# Reading a nanobody interface on a DUF86 protein

The starting design is a nanobody (VHH) of 118 residues, modelled against a bacterial DUF86 domain-containing protein.

Target sequence: MTNPSPLPRLTDIVEAIERIYKALGNISTFDDFKTDWQLQWIVERGVEIVSEASRHLSVELKERHPDIPWPKVAGIGNIIRHDYENVSLPIMWRLLEEYLPALEKVCRHELEVEIARRKTQQ

Starting nanobody: QVQLVESGGGLVQPGGSLRLSCVASGFPVDTYTMNWFRQAPGKEREFVAGVRGARAYTYYADSVKGRFTVSRDDAKNTVYLQMNSLKPEDTGVYYCKRNPGGGGEDLWGQGTQVTVSS

The two are predicted to dock like this:
């Protein structure tokens, strides 16, 4: 059986990352992020979308990009749901700084590949 | 080895322009958040401008909005800071900074001096 198109999930990831970056504005440090609860809620929701959509990407796609820590991306939604005292803030900040830029680059590339594949099938 | 090398600083009159470059080695600039900071004599380093994400989303300190433009050339692995309408208070050492990745530590360049004086 062939894998489902990755197009919806890749689109969800890219759009969530774009919204996270827009909401961040000029926040450049964890200390500034830590003091802004409204931003934290926006980022938390965006990270949950990224995490959930990543779980639906195929093993084959993920194997093309082994430098992305796919298990960590997939697991962060569970960590957020069990956090009662903002323990997840450093974890969310690490995802923003360490994983999202590379993840966005990979997901935009795979989107381009999928869009091109669909055009050649028309 | 990873490193950042700034260049393009110098002496300029108020109202003048300079373009700073930050050439990165050992990593792709489009997979990290890249920032410019500056430090005036006797003061702490302060954020100036940054670029993040694959689509090069830019952001600025309020004190430089409308005067400074940050950009990134992924093919040259270089971050730029175009500084226009320079003021004496823009004087300082300008640093390129890569925010943490993997190891949790910032990477800083050695800095380039900008002096705005008549």
């Amino acid at each position: 059986m062939t894998n489902p198109s990755p197009l919806p999930r890749l689109t969800d990831i890219v759009e969530a990352i774009e919204r996270i970056y827009k909401a961040l504005g000029n926040i450049s440090t964890f200390d500034d992020f830590k003091t802004d609860w409204q931003l934290q809620w926006i980022v938390e929701r965006g990270v949950e979308i990224v995490s959930e959509a990543s779980r639906h990407l195929s093993v084959e796609l993920k194997e093309r990009h082994p430098d992305i820590p796919w298990p960590k991306v997939a697991g962060i939604g569970n960590i957020i749901r069990h956090d009662y005292e903002n323990v997840s803030l450093p974890i969310m900040w690490r995802l923003l700084e360490e994983y999202l830029p590379a993840l966005e680059k990979v997901c935009r590339h795979e989107l381009e590949v999928e869009i091109a594949r669909r055009k050649t099938q028309q | 080895q990873v490193q950042l090398v700034e260049s393009g600083g110098g002496l300029v009159q108020p109202g003048g322009s300079l373009r700073l470059s930050c050439v990165a080695s050992g990593f792709p600039v489009d997979t990290y958040t890249m920032n410019w900071f500056r430090q005036a004599p006797g003061k702490e380093r302060e954020f100036v401008a940054g670029v993040r994400g694959a689509r090069a989303y830019t952001y600025y300190a309020d004190s430089v909005k409308g005067r400074f433009t940050v950009s990134r050339d992924d093919a040259k692995n270089t971050v730029y800071l175009q500084m226009n309408s320079l003021k004496p208070e823009d004087t300082g050492v300008y640093y390129c900074k890569r925010n943490p990745g993997g190891g949790g530590e910032d990477l800083w360049g050695q800095g380039t001096q900008v002096t705005v004086s008549s």

Numbering runs sequentially along each chain, without an antibody scheme. Every structure and every effect on binding described here comes from computer prediction, and none is measured.

The nanobody lies across a mostly helical surface. In CDR1, D30 forms a salt bridge with target K105, and T31 rests on target A102 and K105. In CDR2, R52 lies along target Y21 and L24 and hydrogen bonds to the backbone of target G25 and I27, while A54, R55 and Y57 cover target Y21, E104, K105 and R108. Binder F47, Y59 and Y60 meet the target loop from G25 to S28. In CDR3, N99 and the backbone of G102 hydrogen bond to target E97 and E98, respectively.

Each round makes one or more substitutions in the best design so far and is compared with it. Substitutions always refer to the binder.

## CDR2 and the helical face

Round 1 makes Y57->L, which is expected to reduce affinity. The tyrosine of CDR2 lies against target Y21 and hydrogen bonds to target R108. Leucine keeps the contact with Y21 but has no group that can form the bond. The lost hydroxyl or the lost ring could account for the result, and the starting design stays.

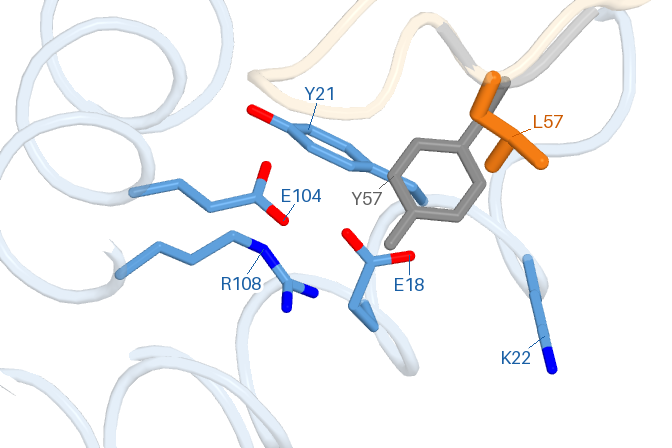
Y57->L near target Y21 and R108, with the old side chain gray, the new one orange and target residues blue. The close-ups each come from a single predicted structure, whose polar contacts are dashed; the text goes by what most predictions agree on, which may be fewer bonds.

In round 2, A54->Y is expected to reduce affinity sharply. The alanine sits against target E104 and K105, with its backbone hydrogen bonded to E104. The tyrosine variant cannot be placed reliably on the target, so there are no new contacts to explain the result.

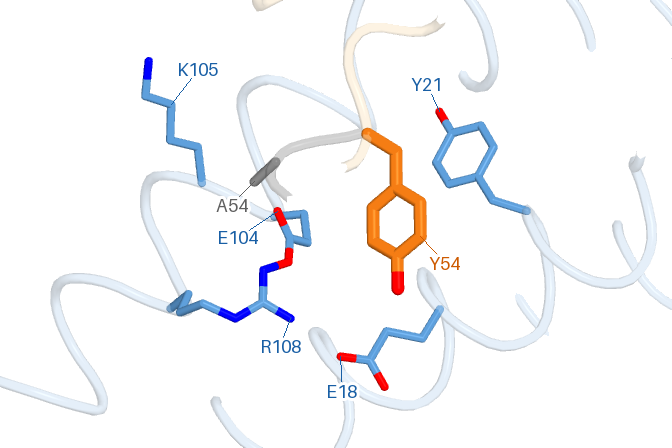
A54->Y with target E104, K105 and R108.

Round 3 tries Y57->K, and affinity is expected to fall. Lysine holds no lasting contact with the target, giving up both Y21 and R108. A flexible, positive chain is probably a poor replacement for a ring that lies between an aromatic residue and an arginine.

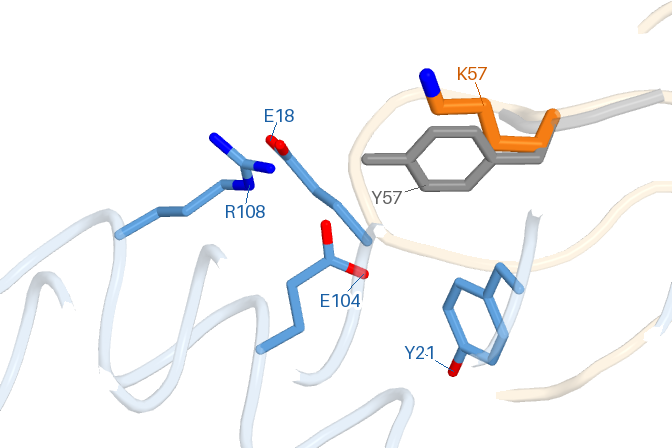
Y57->K with target Y21 and R108.

The pair G53->T + G102->S, in round 4, is expected to reduce affinity greatly. Binder G53 in CDR2 only grazes target Y21 and E104, while binder G102 in CDR3 bonds to target E98 through its backbone. No dependable binding pose emerges. Glycine allows tight turns and close approaches that other residues cannot make, but either substitution could be responsible.

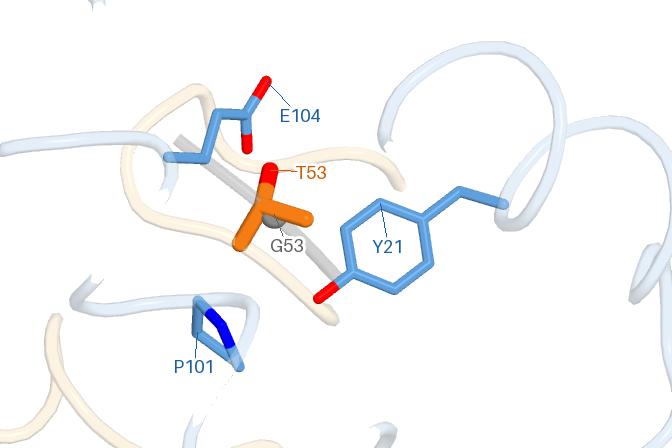
G53->T with target Y21, P101 and E104.

Round 5 makes A54->W, which is expected to enhance affinity. Tryptophan keeps the backbone bond to target E104 and the packing on E104 and K105, and extends to target R108. The long stems of these charged side chains offer carbon surface for a nonpolar group to cover.

The neighbours shift too. Binder R55 moves its packing from target R108 to E18, where it forms a salt bridge, and binder Y59 trades target G25 for S28. The contacts do not explain why tryptophan and tyrosine fare so differently here, and size alone cannot. W54 is carried forward.

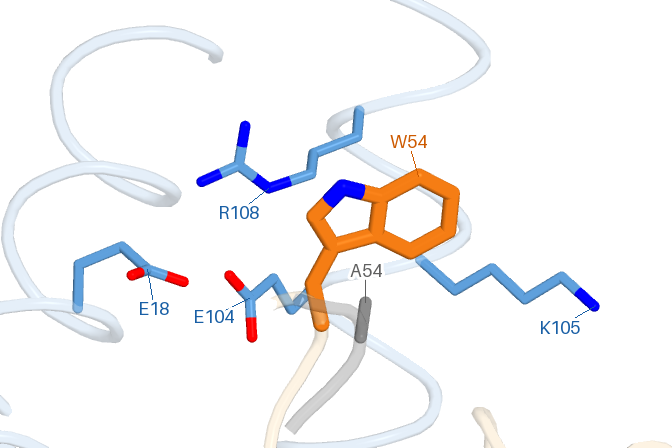
A54->W with target E18, E104, K105 and R108.

With G53->R alone, round 6 is expected to reduce affinity severely. The glycine's light touch on target Y21 and E104 gives way to a complex with no reliable arrangement. Both variants that replace G53 behave this way, which suggests that the turn needs glycine's flexibility or lacks room for a side chain.

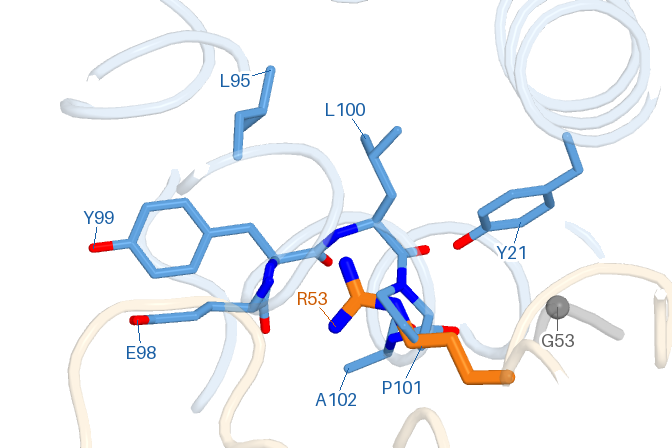
G53->R, laid onto the earlier design's pose, with target Y21, L100 and P101.

## The flanks of the interface

Round 7 combines Y59->T + G101->H, and a large drop in affinity is expected. Y59, at the end of CDR2, covers target N26 and S28, while G101 in CDR3 just brushes target E98. The variant has no trustworthy pose. Threonine may be too short to cover the target loop, or histidine may disturb CDR3, and this round cannot separate the two.

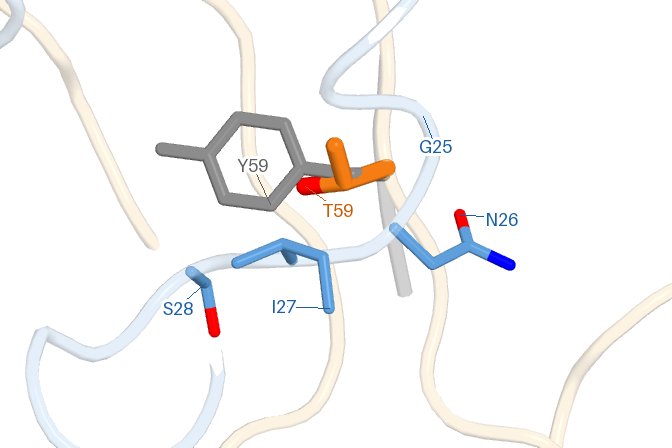
Y59->T beside the target loop from G25 to S28.

In round 8, T31->R + R55->I is expected to reduce affinity strongly. The arginine in CDR1 still touches target A102, but it loses threonine's packing on target K105 and puts a positive charge near that lysine. Binder D30 also loses its salt bridge to K105. Isoleucine at 55 rests on target R108 and gives up the salt bridge to target E18.

There are gains, including a hydrogen bond from binder T33 to target E97. They appear too small to offset the poorer charge matching at both sites.

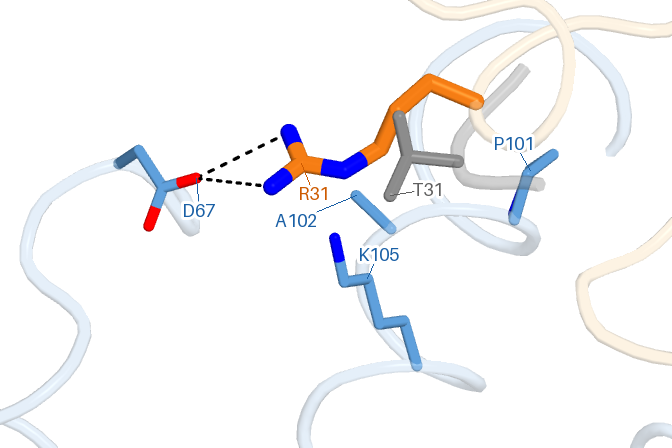
T31->R with target A102 and K105.

Round 9 changes only R55->Y and is expected to reduce affinity. Tyrosine touches both target E18 and R108, and it removes the like-charge pairing with R108. It cannot form a salt bridge with E18, however. The likely lesson is that attraction to E18 is worth more here than relief from the nearby arginine.

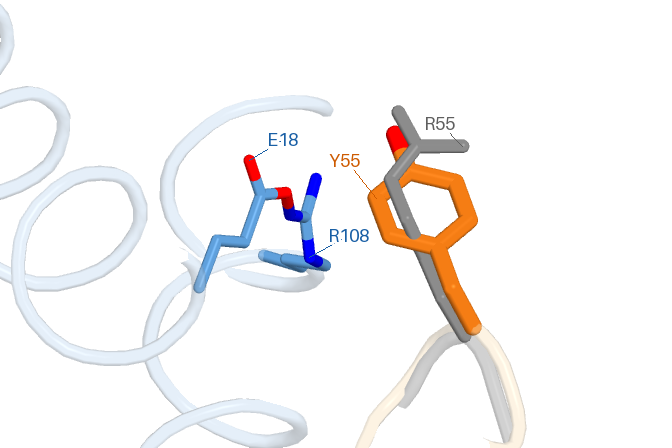
R55->Y with target E18 and R108.

A steep loss of affinity is expected from round 10, T31->Y + Y57->L + N99->H. Beforehand, binder T31 lies on target A102 and K105, and binder N99 hydrogen bonds to target E97. Binder Y57 by now rests on target Y21 and K22 and bonds to E18. Afterwards the nanobody has no well-defined placement. Y57->L is unfavorable alone in round 1, but the shares of the other two are unknown.

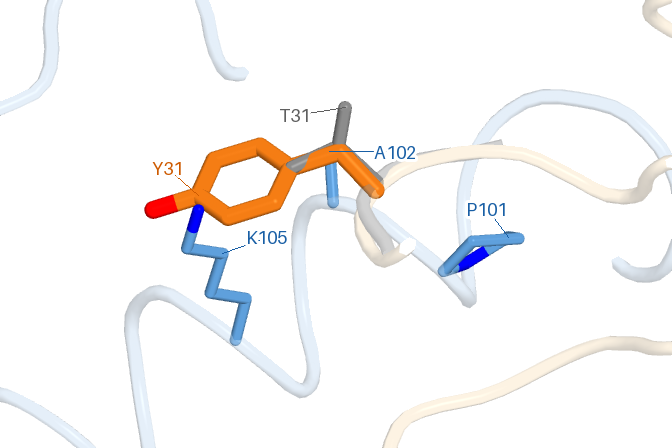
T31->Y, laid onto the earlier design's pose, with target P101, A102 and K105.

Round 11, P28->G + Y57->F + G101->L, is expected to reduce affinity. Binder position 28 in CDR1 remains at the fringe of target K105. Phenylalanine keeps the ring contacts with target Y21 and K22 but loses the hydrogen bond to E18. Leucine at 101 newly reaches target D67 and A102, and binder T31 gains a bond to target K105.

Added contacts therefore do not guarantee a better prediction. The missing hydroxyl may matter, as may altered flexibility in either loop.

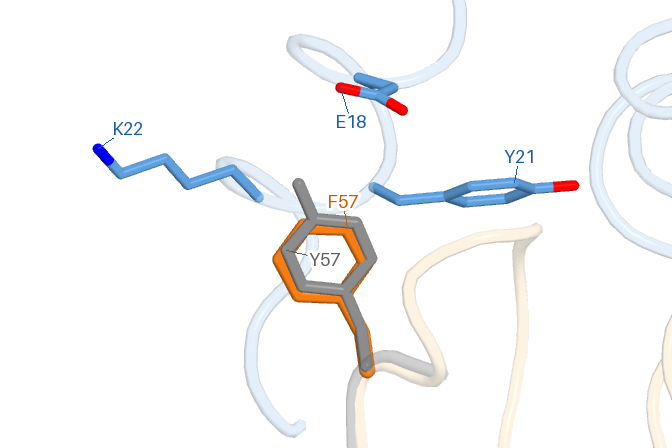
Y57->F with target E18, Y21 and K22.

## The CDR3 tip and the edge near target K105

In round 12, W54->A + G102->A is expected to leave affinity about unchanged. Alanine at 54 keeps its hold on target E104 but loses K105 and R108, and binder R55 swings back from E18 to R108. At binder position 102, glycine only skims target E98 and Y99, whereas alanine rests on Y99 and forms a backbone-to-backbone hydrogen bond with E98.

Since round 5 favors tryptophan over alanine, a gain in CDR3 may be cancelling a loss in CDR2. Neither substitution is kept.

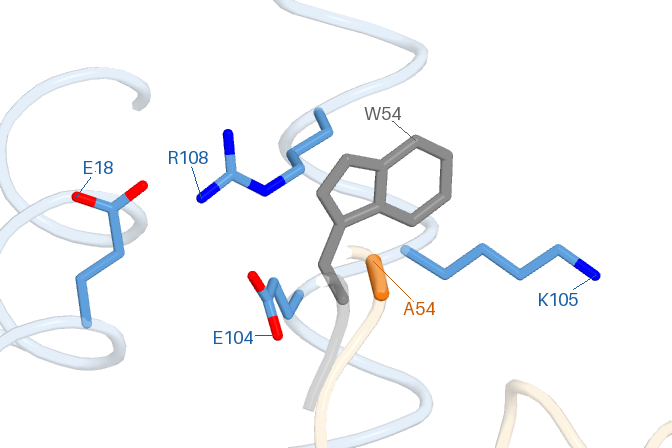
W54->A with target E104, K105 and R108.

Round 13 makes P28->A, with essentially no change in affinity expected. Proline and alanine both make only glancing contact with target K105, so this CDR1 position seems to contribute little. The best design so far retains proline.

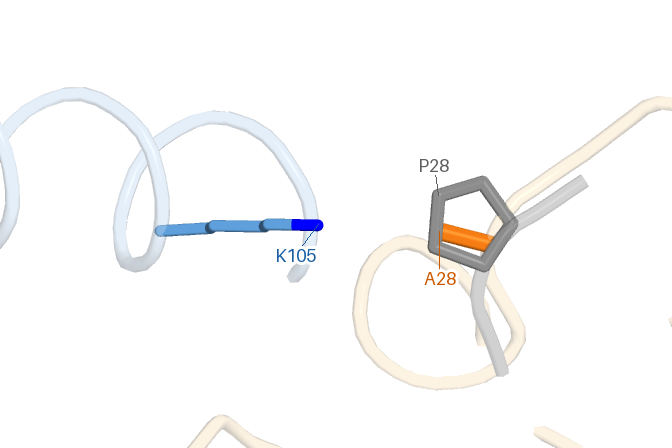
P28->A beside target K105.

R55->K + G102->I, in round 14, is expected to enhance affinity. Lysine preserves the salt bridge with target E18 and remains close to target R108. The larger change in contacts is in CDR3, where isoleucine fills out against target D67, I68, P69, Y99 and A102. Its backbone bonds to that of target E98, while binder G103 loses its own bond to that residue.

A branched hydrocarbon suits this largely nonpolar patch, which glycine leaves mostly uncovered. That is a plausible source of the gain, although neither substitution is tested alone. Both are carried forward.

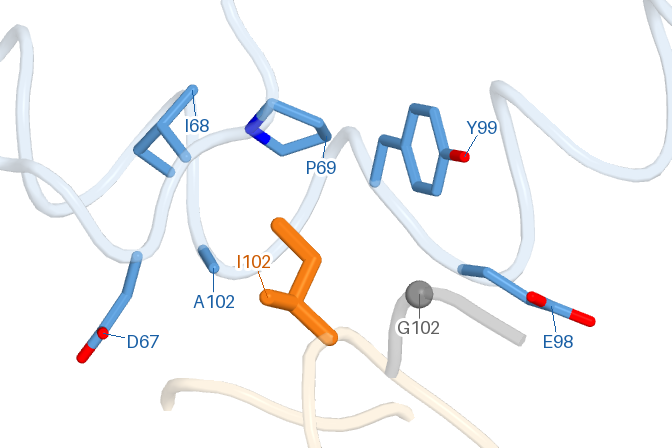
G102->I with target I68, P69, E98, Y99 and A102.

## Around target Y21 and E97

Round 15 makes R52->I and is expected to reduce affinity drastically. This CDR2 arginine lays its stem along target Y21 and L24, while its tip hydrogen bonds to the backbone of target G25 and I27. With isoleucine, no convincing pose remains. A short nonpolar side chain cannot donate those bonds, so R52 probably acts as an anchor.

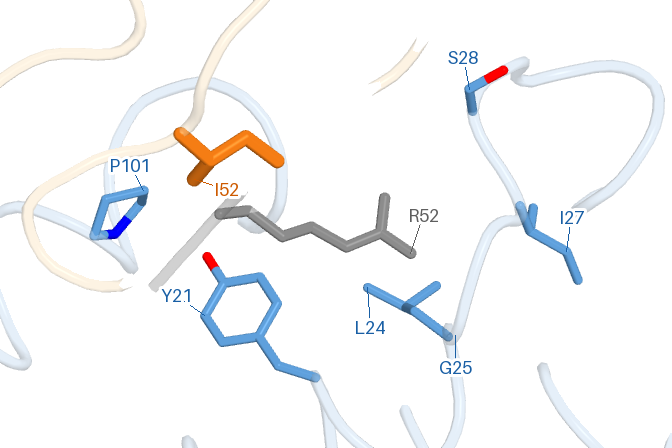
R52->I with target Y21, L24, G25 and I27.

In round 16, T33->F + W54->V + E105->G is expected to enhance affinity. Threonine at 33 in CDR1 hardly reaches target E97 and P101, whereas phenylalanine settles against both and against target Y21 and L96. Valine at 54 keeps the backbone bond to target E104 and the packing on E104, K105 and R108, and binder K55 now touches R108 too. Binder position 105 in CDR3 has no consistent target contact before or after.

The new ring among mostly nonpolar neighbours is the most visible explanation, though removing a negative charge from CDR3 could also contribute. All three substitutions are carried forward.

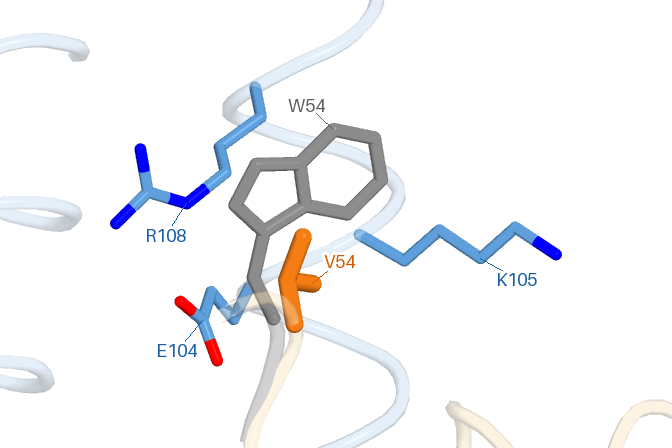
W54->V with target E104, K105 and R108.

Round 17 brings D30->M + N99->H + I102->R, and affinity is expected to drop substantially. Methionine still touches target K105 but cannot form the salt bridge. Histidine retains asparagine's hydrogen bond and packing with target E97. Arginine at 102 leaves target I68, P69, Y99 and A102, loses the backbone bond to E98 and merely brushes that residue. The lost salt bridge and the vacated patch are both likely costs.

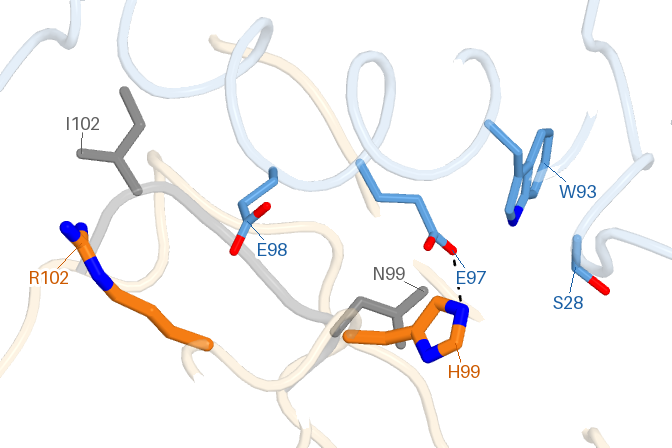
I102->R + N99->H with target W93, E97 and E98, the old binder laid onto the new pose.

For Y57->L + G101->H, in round 18, a large reduction in affinity is expected. Leucine keeps target Y21 but loses K22, and histidine, like glycine, scarcely meets target E98. The surrounding contacts rearrange. Binder R52 exchanges its bond to the backbone of target I27 for one to Y21, binder F33 shifts from target E97 to L24, and binder Y59 leaves target S28. The result agrees with round 1 on leucine, while histidine's share remains uncertain.

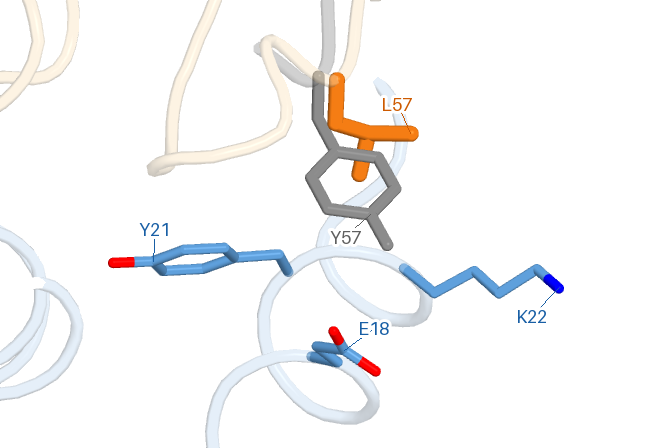
Y57->L with target E18, Y21 and K22.

## The whole interface

The best design overall comes from round 16. It differs from the start by T33->F + A54->V + R55->K + G102->I + E105->G. Its interface is predicted with confidence, and its affinity is expected to be much higher than that of the starting design.

Final nanobody: QVQLVESGGGLVQPGGSLRLSCVASGFPVDTYFMNWFRQAPGKEREFVAGVRGVKAYTYYADSVKGRFTVSRDDAKNTVYLQMNSLKPEDTGVYYCKRNPGIGGGDLWGQGTQVTVSS

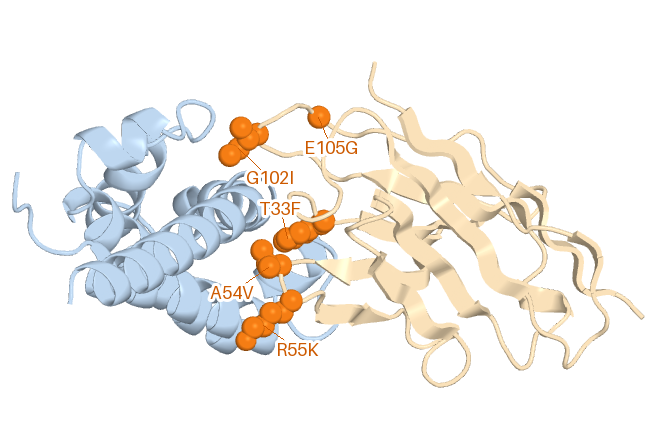
The final complex, with the target pale blue, the binder pale orange and the side chains that differ from the start as orange spheres.

The predictions favor a binder that covers this target's nonpolar patches while keeping its polar anchors. The best design places an aromatic ring at binder position 33, against target Y21, L96 and P101, and a branched hydrophobic side chain at 102, against target I68, P69 and Y99. Both arrive with other substitutions, so their individual worth is inferred. Position 54 accommodates tryptophan or valine across target E104, K105 and R108.

The favored polar arrangement has binder R52 bonded to the target loop backbone, a positive side chain at 55 facing target E18, an acidic one at 30 facing target K105, and a hydrogen bond from 99 to target E97. Tyrosine is the best of the residues tried at 57, and glycine at 53. Binder T31 and Y59 are sensible to keep, though each is changed only in combinations.

The predictions argue against tyrosine at 54, a side chain at 53, isoleucine at 52, leucine or lysine at 57, and losing the charge at 55. With less certainty, they also disfavor a positive charge next to target K105 and bulky residues at binder position 101.